# Antibody Fv Mutants Against a Bacterial Rhodanese Domain-Containing Protein

Target, a bacterial rhodanese domain-containing protein: MEFEITVIEAFERMQKSEELQLLDLRPAQDFQKKSIPGFVNLPMSELSAELGQLGGKKTTLLLCEDGSKSHQARVLLEACGYPSLVIRGGMKDWEGIIEPALGDI

Starting Fv, with VH and VL each numbered sequentially: VH: EVQLQQSGPELEKPGASVKISCMASGYTSTAVLYNWVKQSNGKSLEWIGNIYTGNDNIRYNQKFKDKATLTVDKSSSTAYMQLKSLTSEDSAVYYCARMDFDGEDGDPMEYWGQGTSVTVSS VL: DIVMTQSPATLSVTPGDRVSLSCRASQSVGLDLHWYQQKSHESPRLLIKYASESVIPSRFSGSGSGSDFTLSINSVEPEDVGVYYCQNLGRTPYTFGSGTKLEIK

Predicted structure:
């Protein structure tokens, strides 16, 4: 049972119309400058106070800048009963891997 | 700044129950994660379970699910662990450890109580 | 259950030495690993969270991911005497290693 998925795996699951909850844990400033369509911003600093807004049993995909903060959030979400996965490498990997691949199309 | 004060030592006979308290003081959040840990004489630590105070969700180590019951009293910022049907195998030091998620920049902070010694006569 | 194997069991050192403590997980835990210090008659204290994030800027650093992790002490001081534990936070139960005892020669 994995704790993480790659940005490629996340992209593929997002394309399949899978019932996912997509959270961007970055500060609001960073989200406003650049975000991935379908992601909702819930900054790490607000996460514990806003957990009641999360969808019940959907798997949550957690995005941060480089993947490290998402591991902390995963521990909290699992303790609360919310299944979650870390997007490995976060926004940096998305920008480095997914965005160039989309440009080839 | 957050301090966790656990209840005092317990000396009990086999078959009894004890309830250990863990009271938080100082600046505290109301939505936190309490973990409970057992340490037997000179042995490694064992995770018992946790309780999240935001929605009262509880997770147990299956080894302890029929031994321990975790609760919280949010109004007094106190977490509890009850151990039932005590045997000599339950003699140990029990810790509460609390993770707060409202630290600087959302960074989690973790605090430990001083431990509670439970001794079960053989 | 994930078994956390620590080595060596005891490490005797001279002040000023640079030392490394090993922790191996029987299954991958990603980055979900904490390191603790426990001094005699005290509760454990969190030193490193999520494999490499130092709780307090100090002589302690953590590295590794997946199943192989290292705690490094840059220059050992007499107050570092104690037992060091790693803990799995990837999968319940959140198991601890058996510890490495650090001693001064």
């Amino acid at each position: 049972m994995e704790f993480e998925i790659t940005v490629i795996e996340a992209f593929e699951r997002m394309q399949k119309s899978e019932e996912l909850q997509l959270l961007d844990l970055r500060p609001a400033q960073d989200f406003q400058k650049k975000s991935i369509p379908g992601f909702v911003n819930l900054p790490m600093s607000e996460l514990s106070a806003e957990l009641g807004q999360l969808g019940g049993k959907k798997t949550t995909l957690l995005l941060c800048e480089d993947g490290s903060k998402s591991h902390q959030a995963r521990v909290l979400l699992e303790a609360c009963g919310y299944p979650s996965l870390v997007i490995r490498g976060g926004m940096k990997d998305w920008e480095g891997i997914i965005e160039p691949a989309l440009g080839d199309i | 700044e957050v301090q966790l004060q656990q209840s005092g030592p317990e000396l009990e006979k086999p078959g009894a129950s004890v309830k250990i308290s863990c009271m938080a003081s100082g600046y505290t959040s109301t939505a936190v994660l309490y973990n409970w840990v057992k340490q037997s004489n000179g042995k490694s630590l064992e995770w018992i379970g946790n309780i999240y105070t935001g929605n009262d969700n509880i997770r147990y180590n299956q080894k302890f699910k029929d031994k321990a019951t975790l609760t919280v009293d949010k109004s007094s910022s106190t977490a509890y662990m009850q151990l039932k049907s005590l045997t000599s195998e339950d003699s140990a030091v029990y810790y509460c450890a609390r993770m707060d998620f409202d630290g600087e920049d959302g960074d989690p902070m973790e605090y430990w109580g001083q431990g509670t010694s439970v001794t079960v006569s053989s | 259950d994930i078994v956390m194997t620590q080595s060596p069991a005891t490490l005797s050192v001279t002040p000023g030495d640079r030392v490394s403590l090993s922790c191996r997980a029987s299954q991958s835990v990603g980055l979900d690993l904490h390191w603790y210090q426990q001094k005699s008659h005290e509760s454990p204290r969190l030193l490193i969270k999520y494999a490499s994030e130092s709780v307090i800027p100090s002589r302690f650093s953590g590295s590794g991911s997946g199943s192989d992790f290292t705690l490094s002490i840059n220059s050992v001081e007499p107050e570092d005497v104690g037992v060091y534990y790693c803990q799995n936070l990837g999968r319940t139960p959140y198991t601890f290693g058996s510890g490495t005892k650090l001693e001064i020669k």

All structures here are models, and every gain, loss or tie in binding is a prediction rather than a measurement.

## VL Gly90Met

In the starting Fv, which serves as the first reference, VL Gly90 of CDR-L3 forms a backbone hydrogen bond with target Arg74. The mutation to methionine is disfavored by the calculation. The mutant cannot be placed reliably on the target, so there are no contacts to explain the loss.

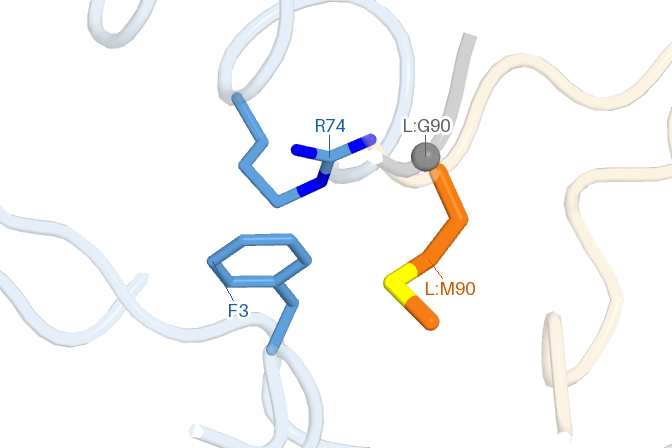
VL Gly90Met near target Phe3 and Arg74, with the old side chain in gray, the new one in orange and target residues in blue. The close-ups each come from a single predicted structure, whose polar contacts are dashed; the discussion ignores those that don't recur across predictions.

## VL Ser28Asp

VL Ser28, in CDR-L1, only grazes target Phe3. With aspartate there, the calculation shows no preference, and the reference stands. The new side chain is just as peripheral, and its charge probably faces solvent.

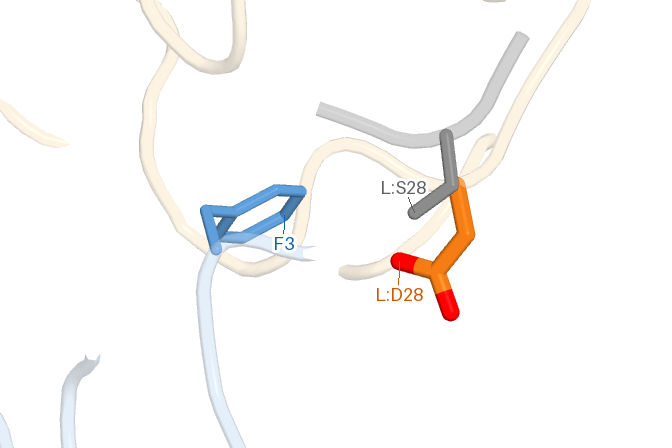
VL Ser28Asp beside target Phe3.

## VH Tyr52Ser + VL Asp32Leu + VL Arg91Lys

VH Tyr52 of CDR-H2 rests against target Leu51, Leu76 and Cys80. VL Asp32 packs and hydrogen-bonds with target His71 and forms a salt bridge with Arg74, while VL Arg91 bonds to the backbone of target Met1 and touches Phe3.

The calculation strongly disfavors this mutant, and no dependable pose emerges. Stripping an aromatic ring from a hydrophobic patch is a plausible cause, but the three mutations cannot be separated.

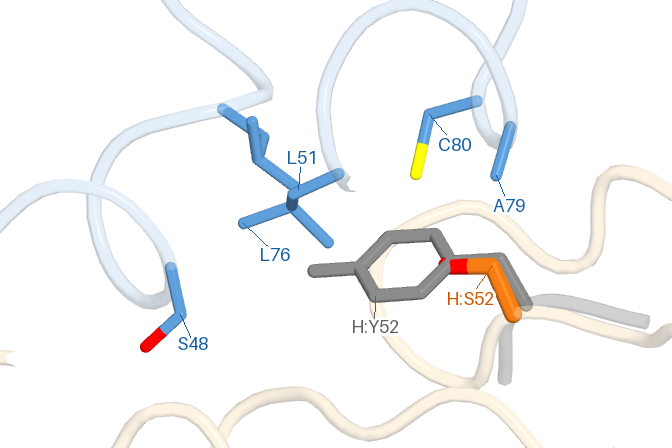
VH Tyr52Ser among target Ser48, Leu51, Leu76, Ala79 and Cys80.

## VH Asn57Lys + VH Asp107Gly + VL Asp32Ala

VH Asn57 hydrogen-bonds to the backbone of target Ala79 and lies against Cys80. VH Asp107 pairs with target Lys69, and VL Asp32 engages target His71 and Arg74.

The mutant is computed to be about level with the reference, which is retained. VH Lys57 lies along target Cys80 and Gly81, but both salt bridges disappear, as does the backbone bond from VL Leu89 to target Arg74. Exposed ion pairs often yield little once the cost of shedding water is paid, which may explain the tolerance.

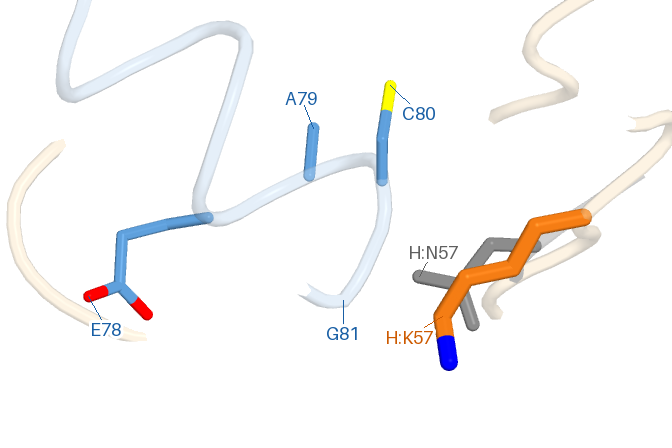
VH Asn57Lys with target Glu78, Ala79, Cys80 and Gly81.

## VL Leu89Ile

VL Leu89 uses its backbone to hydrogen-bond with target Arg74. Its isomer is neither favored nor disfavored, and leucine stays. Isoleucine merely brushes target Arg74 and Val75, and VL Asp32 stops packing against target His71, while VH Phe101 gains contact with target Ser48. These small shifts may cancel.

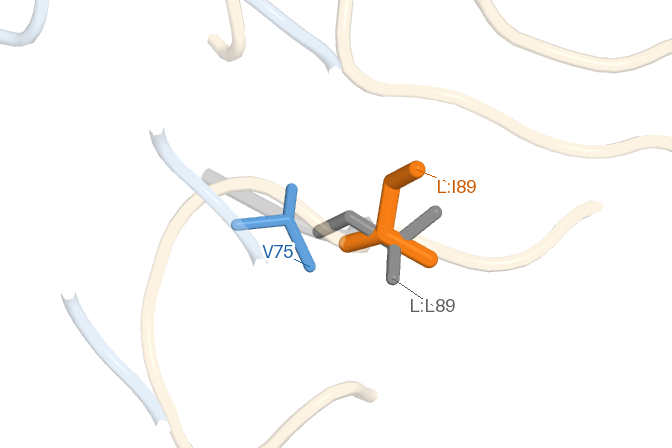
VL Leu89Ile next to target Val75.

## VH Phe101Tyr + VL Asp32Leu + VL Arg91Lys

VH Phe101 of CDR-H3 leans on target Leu76. VL Asp32 holds target His71 and Arg74, and VL Arg91 reaches target Met1 and Phe3.

This combination is disfavored by the calculation, and its pose is uncertain. Both mutants carrying these two VL mutations fare poorly, so suspicion falls on the pair, although the added VH hydroxyl could also contribute.

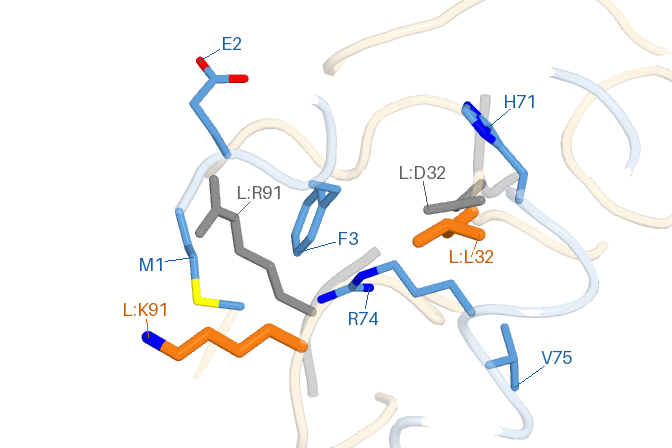
VL Asp32Leu + VL Arg91Lys with target Met1, Glu2, Phe3, His71, Arg74 and Val75.

## VH Arg59Ser + VL Tyr50Thr + VL Glu53Gln

VH Arg59 hydrogen-bonds to the backbone of target Glu78. In CDR-L2, VL Tyr50 covers target His71, Gln72 and Val75, and VL Glu53 hydrogen-bonds to Gln72.

The calculation favors the mutant, and all three mutations enter the reference. VH Ser59 scarcely reaches target Ala79, VL Thr50 keeps only the His71 contact, and VL Gln53 preserves the bond to Gln72. The gains lie elsewhere: VH Ala31 bonds to target Ser48, VH Leu33 meets target Leu76, and VH Tyr52 bonds to the backbone of target Gly52. The VH loops may be settling more closely, though no single mutation can be credited.

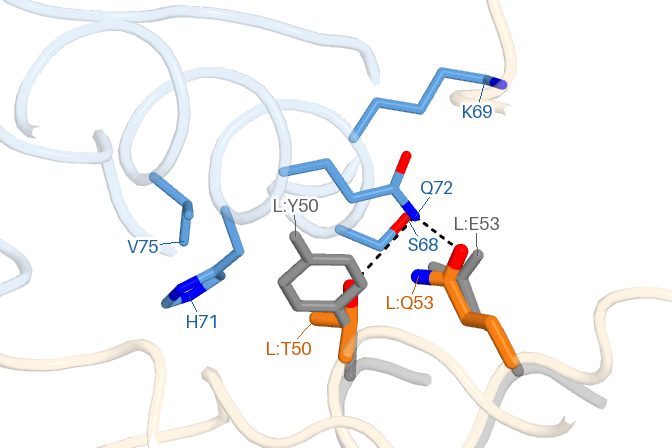
VL Tyr50Thr + VL Glu53Gln facing target Ser68, Lys69, His71, Gln72 and Val75.

## VL Leu31Ser + VL Gly90Tyr + VL Arg91Phe

VL Leu31 sits against target His71, VL Gly90 bonds to target Arg74, and VL Arg91 contacts target Met1 and Phe3.

Together the mutations are disfavored. Both new rings reach target Phe3 and the Arg74 bond survives, but VL Ser31 makes no lasting contact and the Met1 bond is gone. VH Ala31 and VH Tyr52 also lose bonds to target Ser48. These losses seem to outweigh any benefit from the rings.

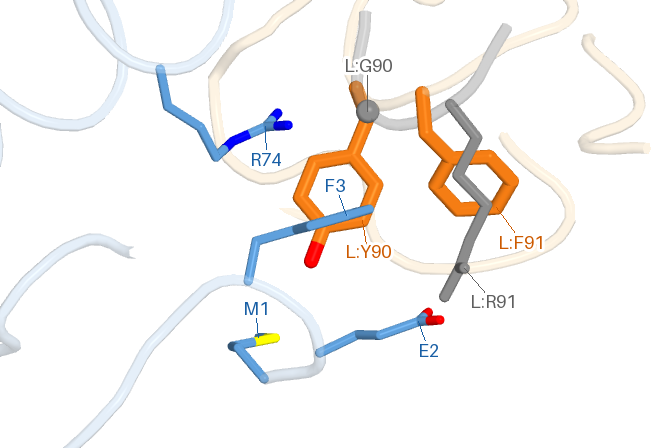
VL Gly90Tyr + VL Arg91Phe with target Met1, Glu2, Phe3 and Arg74.

## VH Ala31Tyr + VH Pro108Glu + VL Thr50Tyr

VH Ala31 of CDR-H1 bonds through its backbone to target Ser48 and touches Ala49. VH Pro108 of CDR-H3 abuts target Gln72, and VL Thr50 contacts target His71.

This mutant is favored by the calculation and becomes the reference. VH Tyr31 lies over target Ser48 and Ala49, and the restored VL Tyr50 again spans target His71, Gln72 and Val75. VH Glu108 and VH Gly106 both form backbone hydrogen bonds with target Gln72, and VL Tyr94 bonds to target Glu78. Enclosing Gln72 more fully may compensate for a few lost VH contacts, although the mutations act here as a group.

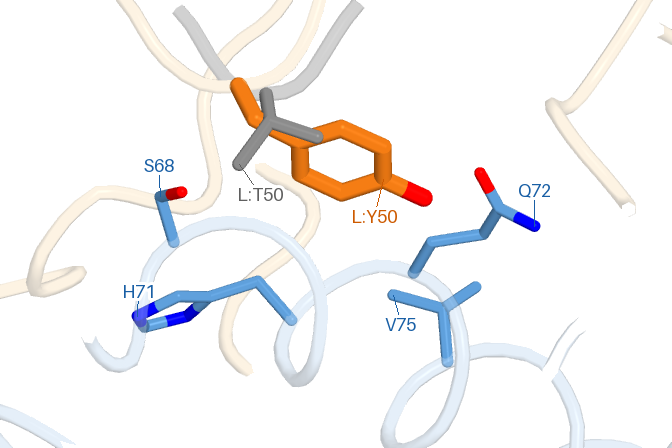
VL Thr50Tyr with target Ser68, His71, Gln72 and Val75.

## VL Tyr50Lys

VL Tyr50 lies across target His71, Gln72 and Val75. Lysine in its place is strongly disfavored. It hardly touches Gln72 and Val75, and both CDR-H3 backbone bonds to Gln72 vanish. A slender, charged chain is probably a poor substitute for a flat ring on this helix.

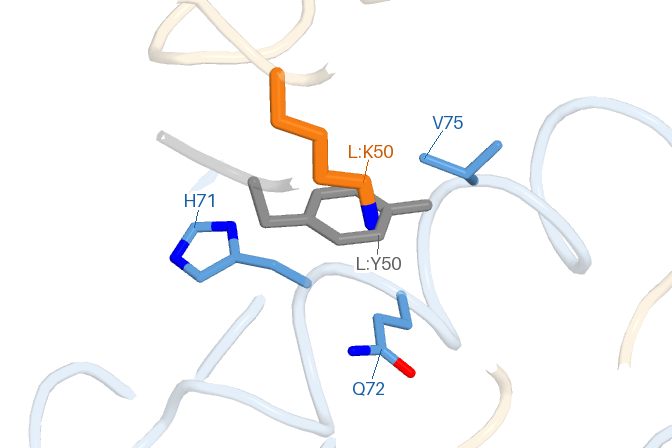
VL Tyr50Lys opposite target His71, Gln72 and Val75.

## VH Glu108Pro

VH Glu108 packs against target Gln72 and bonds to it through the backbone. The calculation weighs heavily against a return to proline. The packing persists and VL Gln53 gains a bond to Gln72, but the backbone bonds from VH positions 106 and 108 are lost. Proline has no amide hydrogen and restricts the chain, so it likely prevents the loop from presenting these bonds.

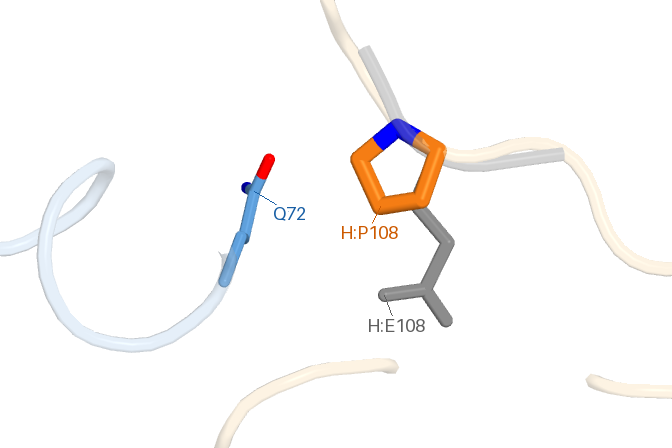
VH Glu108Pro beside target Gln72.

## VL Gly90Trp

VL Gly90 offers only its backbone bond to target Arg74. Tryptophan is favored by the calculation and is carried forward. The bond remains, and the indole now packs against target Glu2 and Phe3, while VL Tyr94 gives up its bond to target Glu78. A broad, rigid ring appears to use this surface in a way that flexible methionine, tried in the starting Fv, may be unable to.

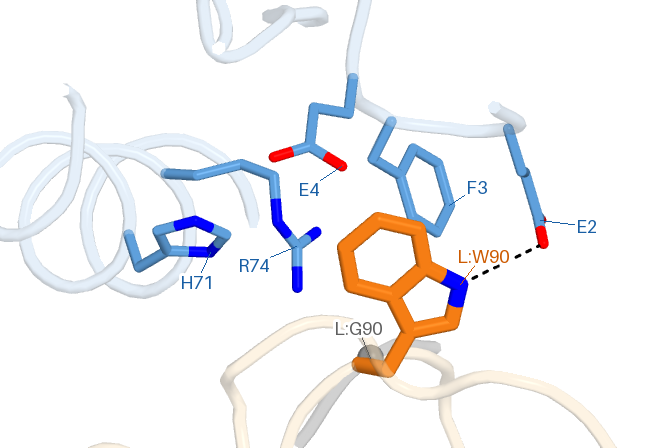
VL Gly90Trp with target Glu2, Phe3, Glu4, His71 and Arg74.

## VL Tyr50Thr

VL Tyr50 still covers target His71, Gln72 and Val75. Threonine, now introduced alone, is strongly disfavored. It reaches only His71, and new bonds to Gln72 from VH Asp107 and VL Gln53 evidently do not replace the ring. The earlier gain involving this mutation probably came from its companions or depended on that background.

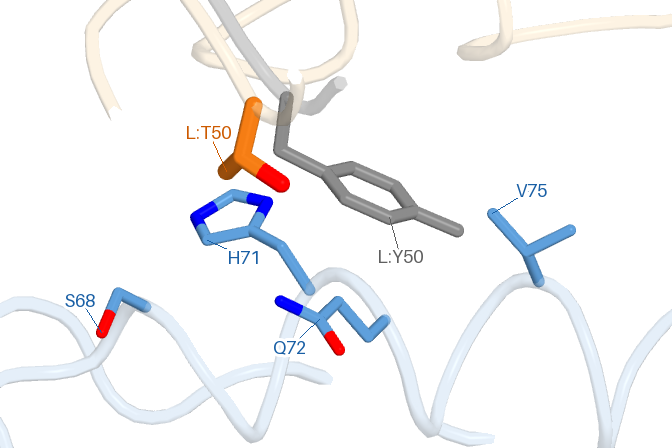
VL Tyr50Thr against target Ser68, His71, Gln72 and Val75.

## VH Phe101Leu

VH Phe101 bridges target Ser48 and Leu76. With leucine, predicted binding falls sharply. The smaller side chain contacts target Met44 and Leu47 instead, VH Met99 meets target Leu76, and VH Gly106 loses its bond to target Gln72. Hydrophobicity alone seems insufficient, and the ring's shape may help position CDR-H3.

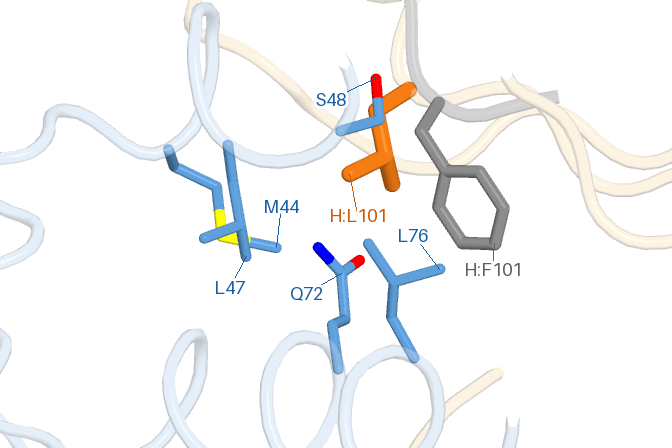
VH Phe101Leu among target Met44, Leu47, Ser48, Gln72 and Leu76.

## VH Tyr31Asn + VH Glu108Pro + VL Tyr50Thr

VH Tyr31 covers target Ser48 and Ala49, while VH Glu108 and VL Tyr50 both contact target Gln72, the latter also touching His71 and Val75.

The mutant is disfavored by a wide margin. VH Asn31 skims its partners, both CDR-H3 backbone bonds to Gln72 disappear, and VL Thr50 bonds to Gln72 but loses Val75. Proline and threonine are each costly alone, so the result says little about VH position 31.

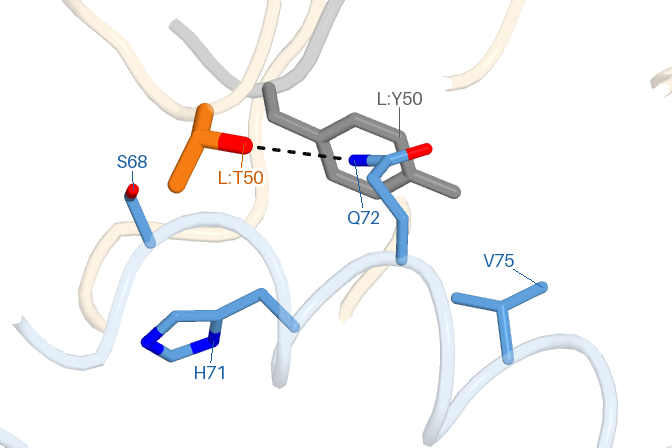
VL Tyr50Thr with target Ser68, His71, Gln72 and Val75.

## VH Glu108Pro

VH Glu108 keeps its packing and backbone bond with target Gln72 in the reference that now carries VL Trp90. Proline is again strongly disfavored, this time without a trustworthy pose. The added tryptophan apparently cannot make up for the constraint on CDR-H3.

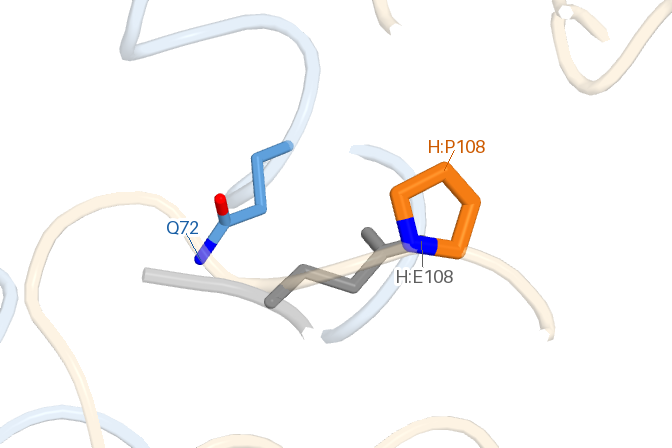
VH Glu108Pro near target Gln72, with the mutant laid onto the earlier design's pose.

## VH Asp105Trp

VH Asp105, in CDR-H3, is at the margin of contact with target Met44 and Ser45. The calculation strongly disfavors tryptophan here. The new residue packs against target Leu25, Met44 and Lys69 and bonds to the Leu25 backbone, but VH Gly106 and VH Glu108 lose their bonds to target Gln72. Accommodating the indole probably pulls the loop away from more valuable interactions.

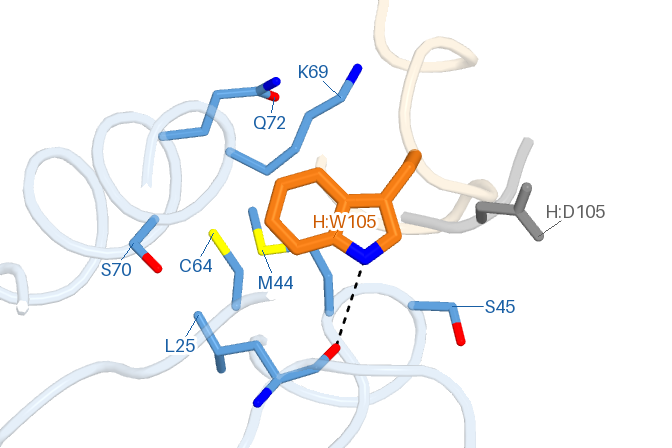
VH Asp105Trp amid target Leu25, Met44, Ser45, Cys64, Lys69, Ser70 and Gln72.

## VH Glu108His + VL Leu31Thr + VL Trp90Glu

VH Glu108 engages target Gln72, VL Leu31 touches target His71, and VL Trp90 covers target Glu2 and Phe3 while bonding to Arg74.

The calculation disfavors the mutant. VH His108 keeps both the packing and the backbone bond, suggesting that these do not require glutamate. VL Thr31 nearly loses His71, and VL Glu90 keeps Phe3 and Arg74 but loses Glu2. Reduced VL packing and a negative charge near the target's acidic N-terminus are plausible causes, though neither is isolated.

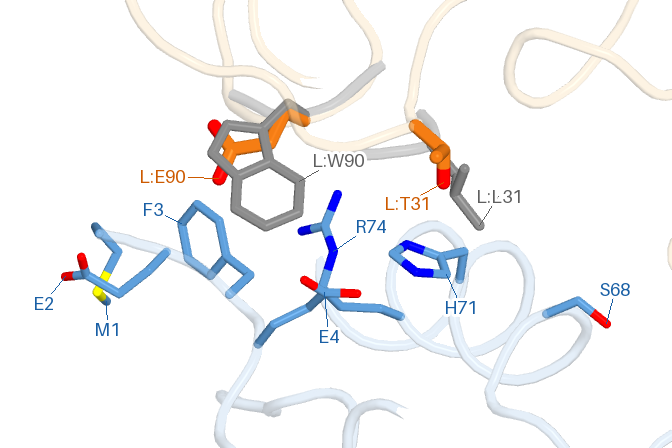
VL Trp90Glu + VL Leu31Thr with target Met1, Glu2, Phe3, Glu4, Ser68, His71 and Arg74.

## The Resulting Fv and the Target's Preferences

The best design is the reference established by VL Gly90Trp. It carries VH Ala31Tyr + VH Arg59Ser + VH Pro108Glu + VL Glu53Gln + VL Gly90Trp, with VL Tyr50 restored. The calculation favors it strongly over the starting Fv and models its interface with confidence.

Final sequence: VH: EVQLQQSGPELEKPGASVKISCMASGYTSTYVLYNWVKQSNGKSLEWIGNIYTGNDNISYNQKFKDKATLTVDKSSSTAYMQLKSLTSEDSAVYYCARMDFDGEDGDEMEYWGQGTSVTVSS VL: DIVMTQSPATLSVTPGDRVSLSCRASQSVGLDLHWYQQKSHESPRLLIKYASQSVIPSRFSGSGSGSDFTLSINSVEPEDVGVYYCQNLWRTPYTFGSGTKLEIK

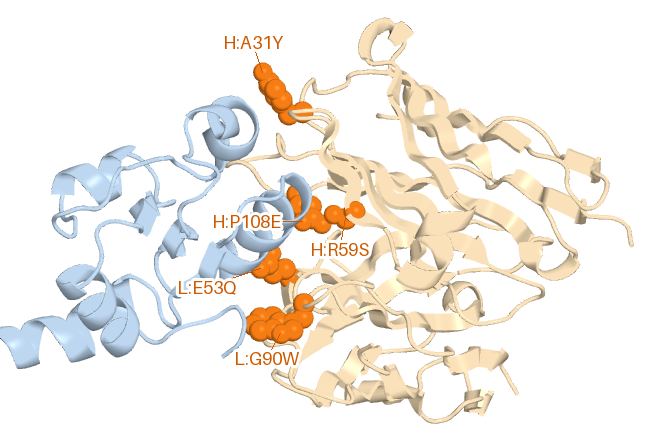
The final complex, with the target in pale blue, the Fv in pale orange and side chains that differ from the start as orange spheres.

The predictions favor aromatic side chains around the target helix that includes His71 through Cys80. The clearest cases are VL Tyr50 on target His71, Gln72 and Val75, VH Phe101 on target Ser48 and Leu76, and VL Trp90 on target Glu2 and Phe3. VH Tyr52, VH Tyr31 and the aliphatic VL Leu31 also supply packing, but are tested only in combinations.

Among polar contacts, the predictions favor backbone hydrogen bonds from VH Gly106 and VH Glu108 to target Gln72. Bonds from VL positions 89 and 90 to target Arg74, and from VH Asn55 and VH Asn57 to the backbone of target Cys80 and Ala79, complete the modelled network. The salt bridges of VH Asp107 and VL Asp32 appear more negotiable.

The calculation argues against proline at VH 108, leucine at VH 101, tryptophan at VH 105, methionine at VL 90, and lysine or threonine at VL 50 in the improved Fv. Added contact is favored when it leaves the hold of CDR-H3 on target Gln72 intact.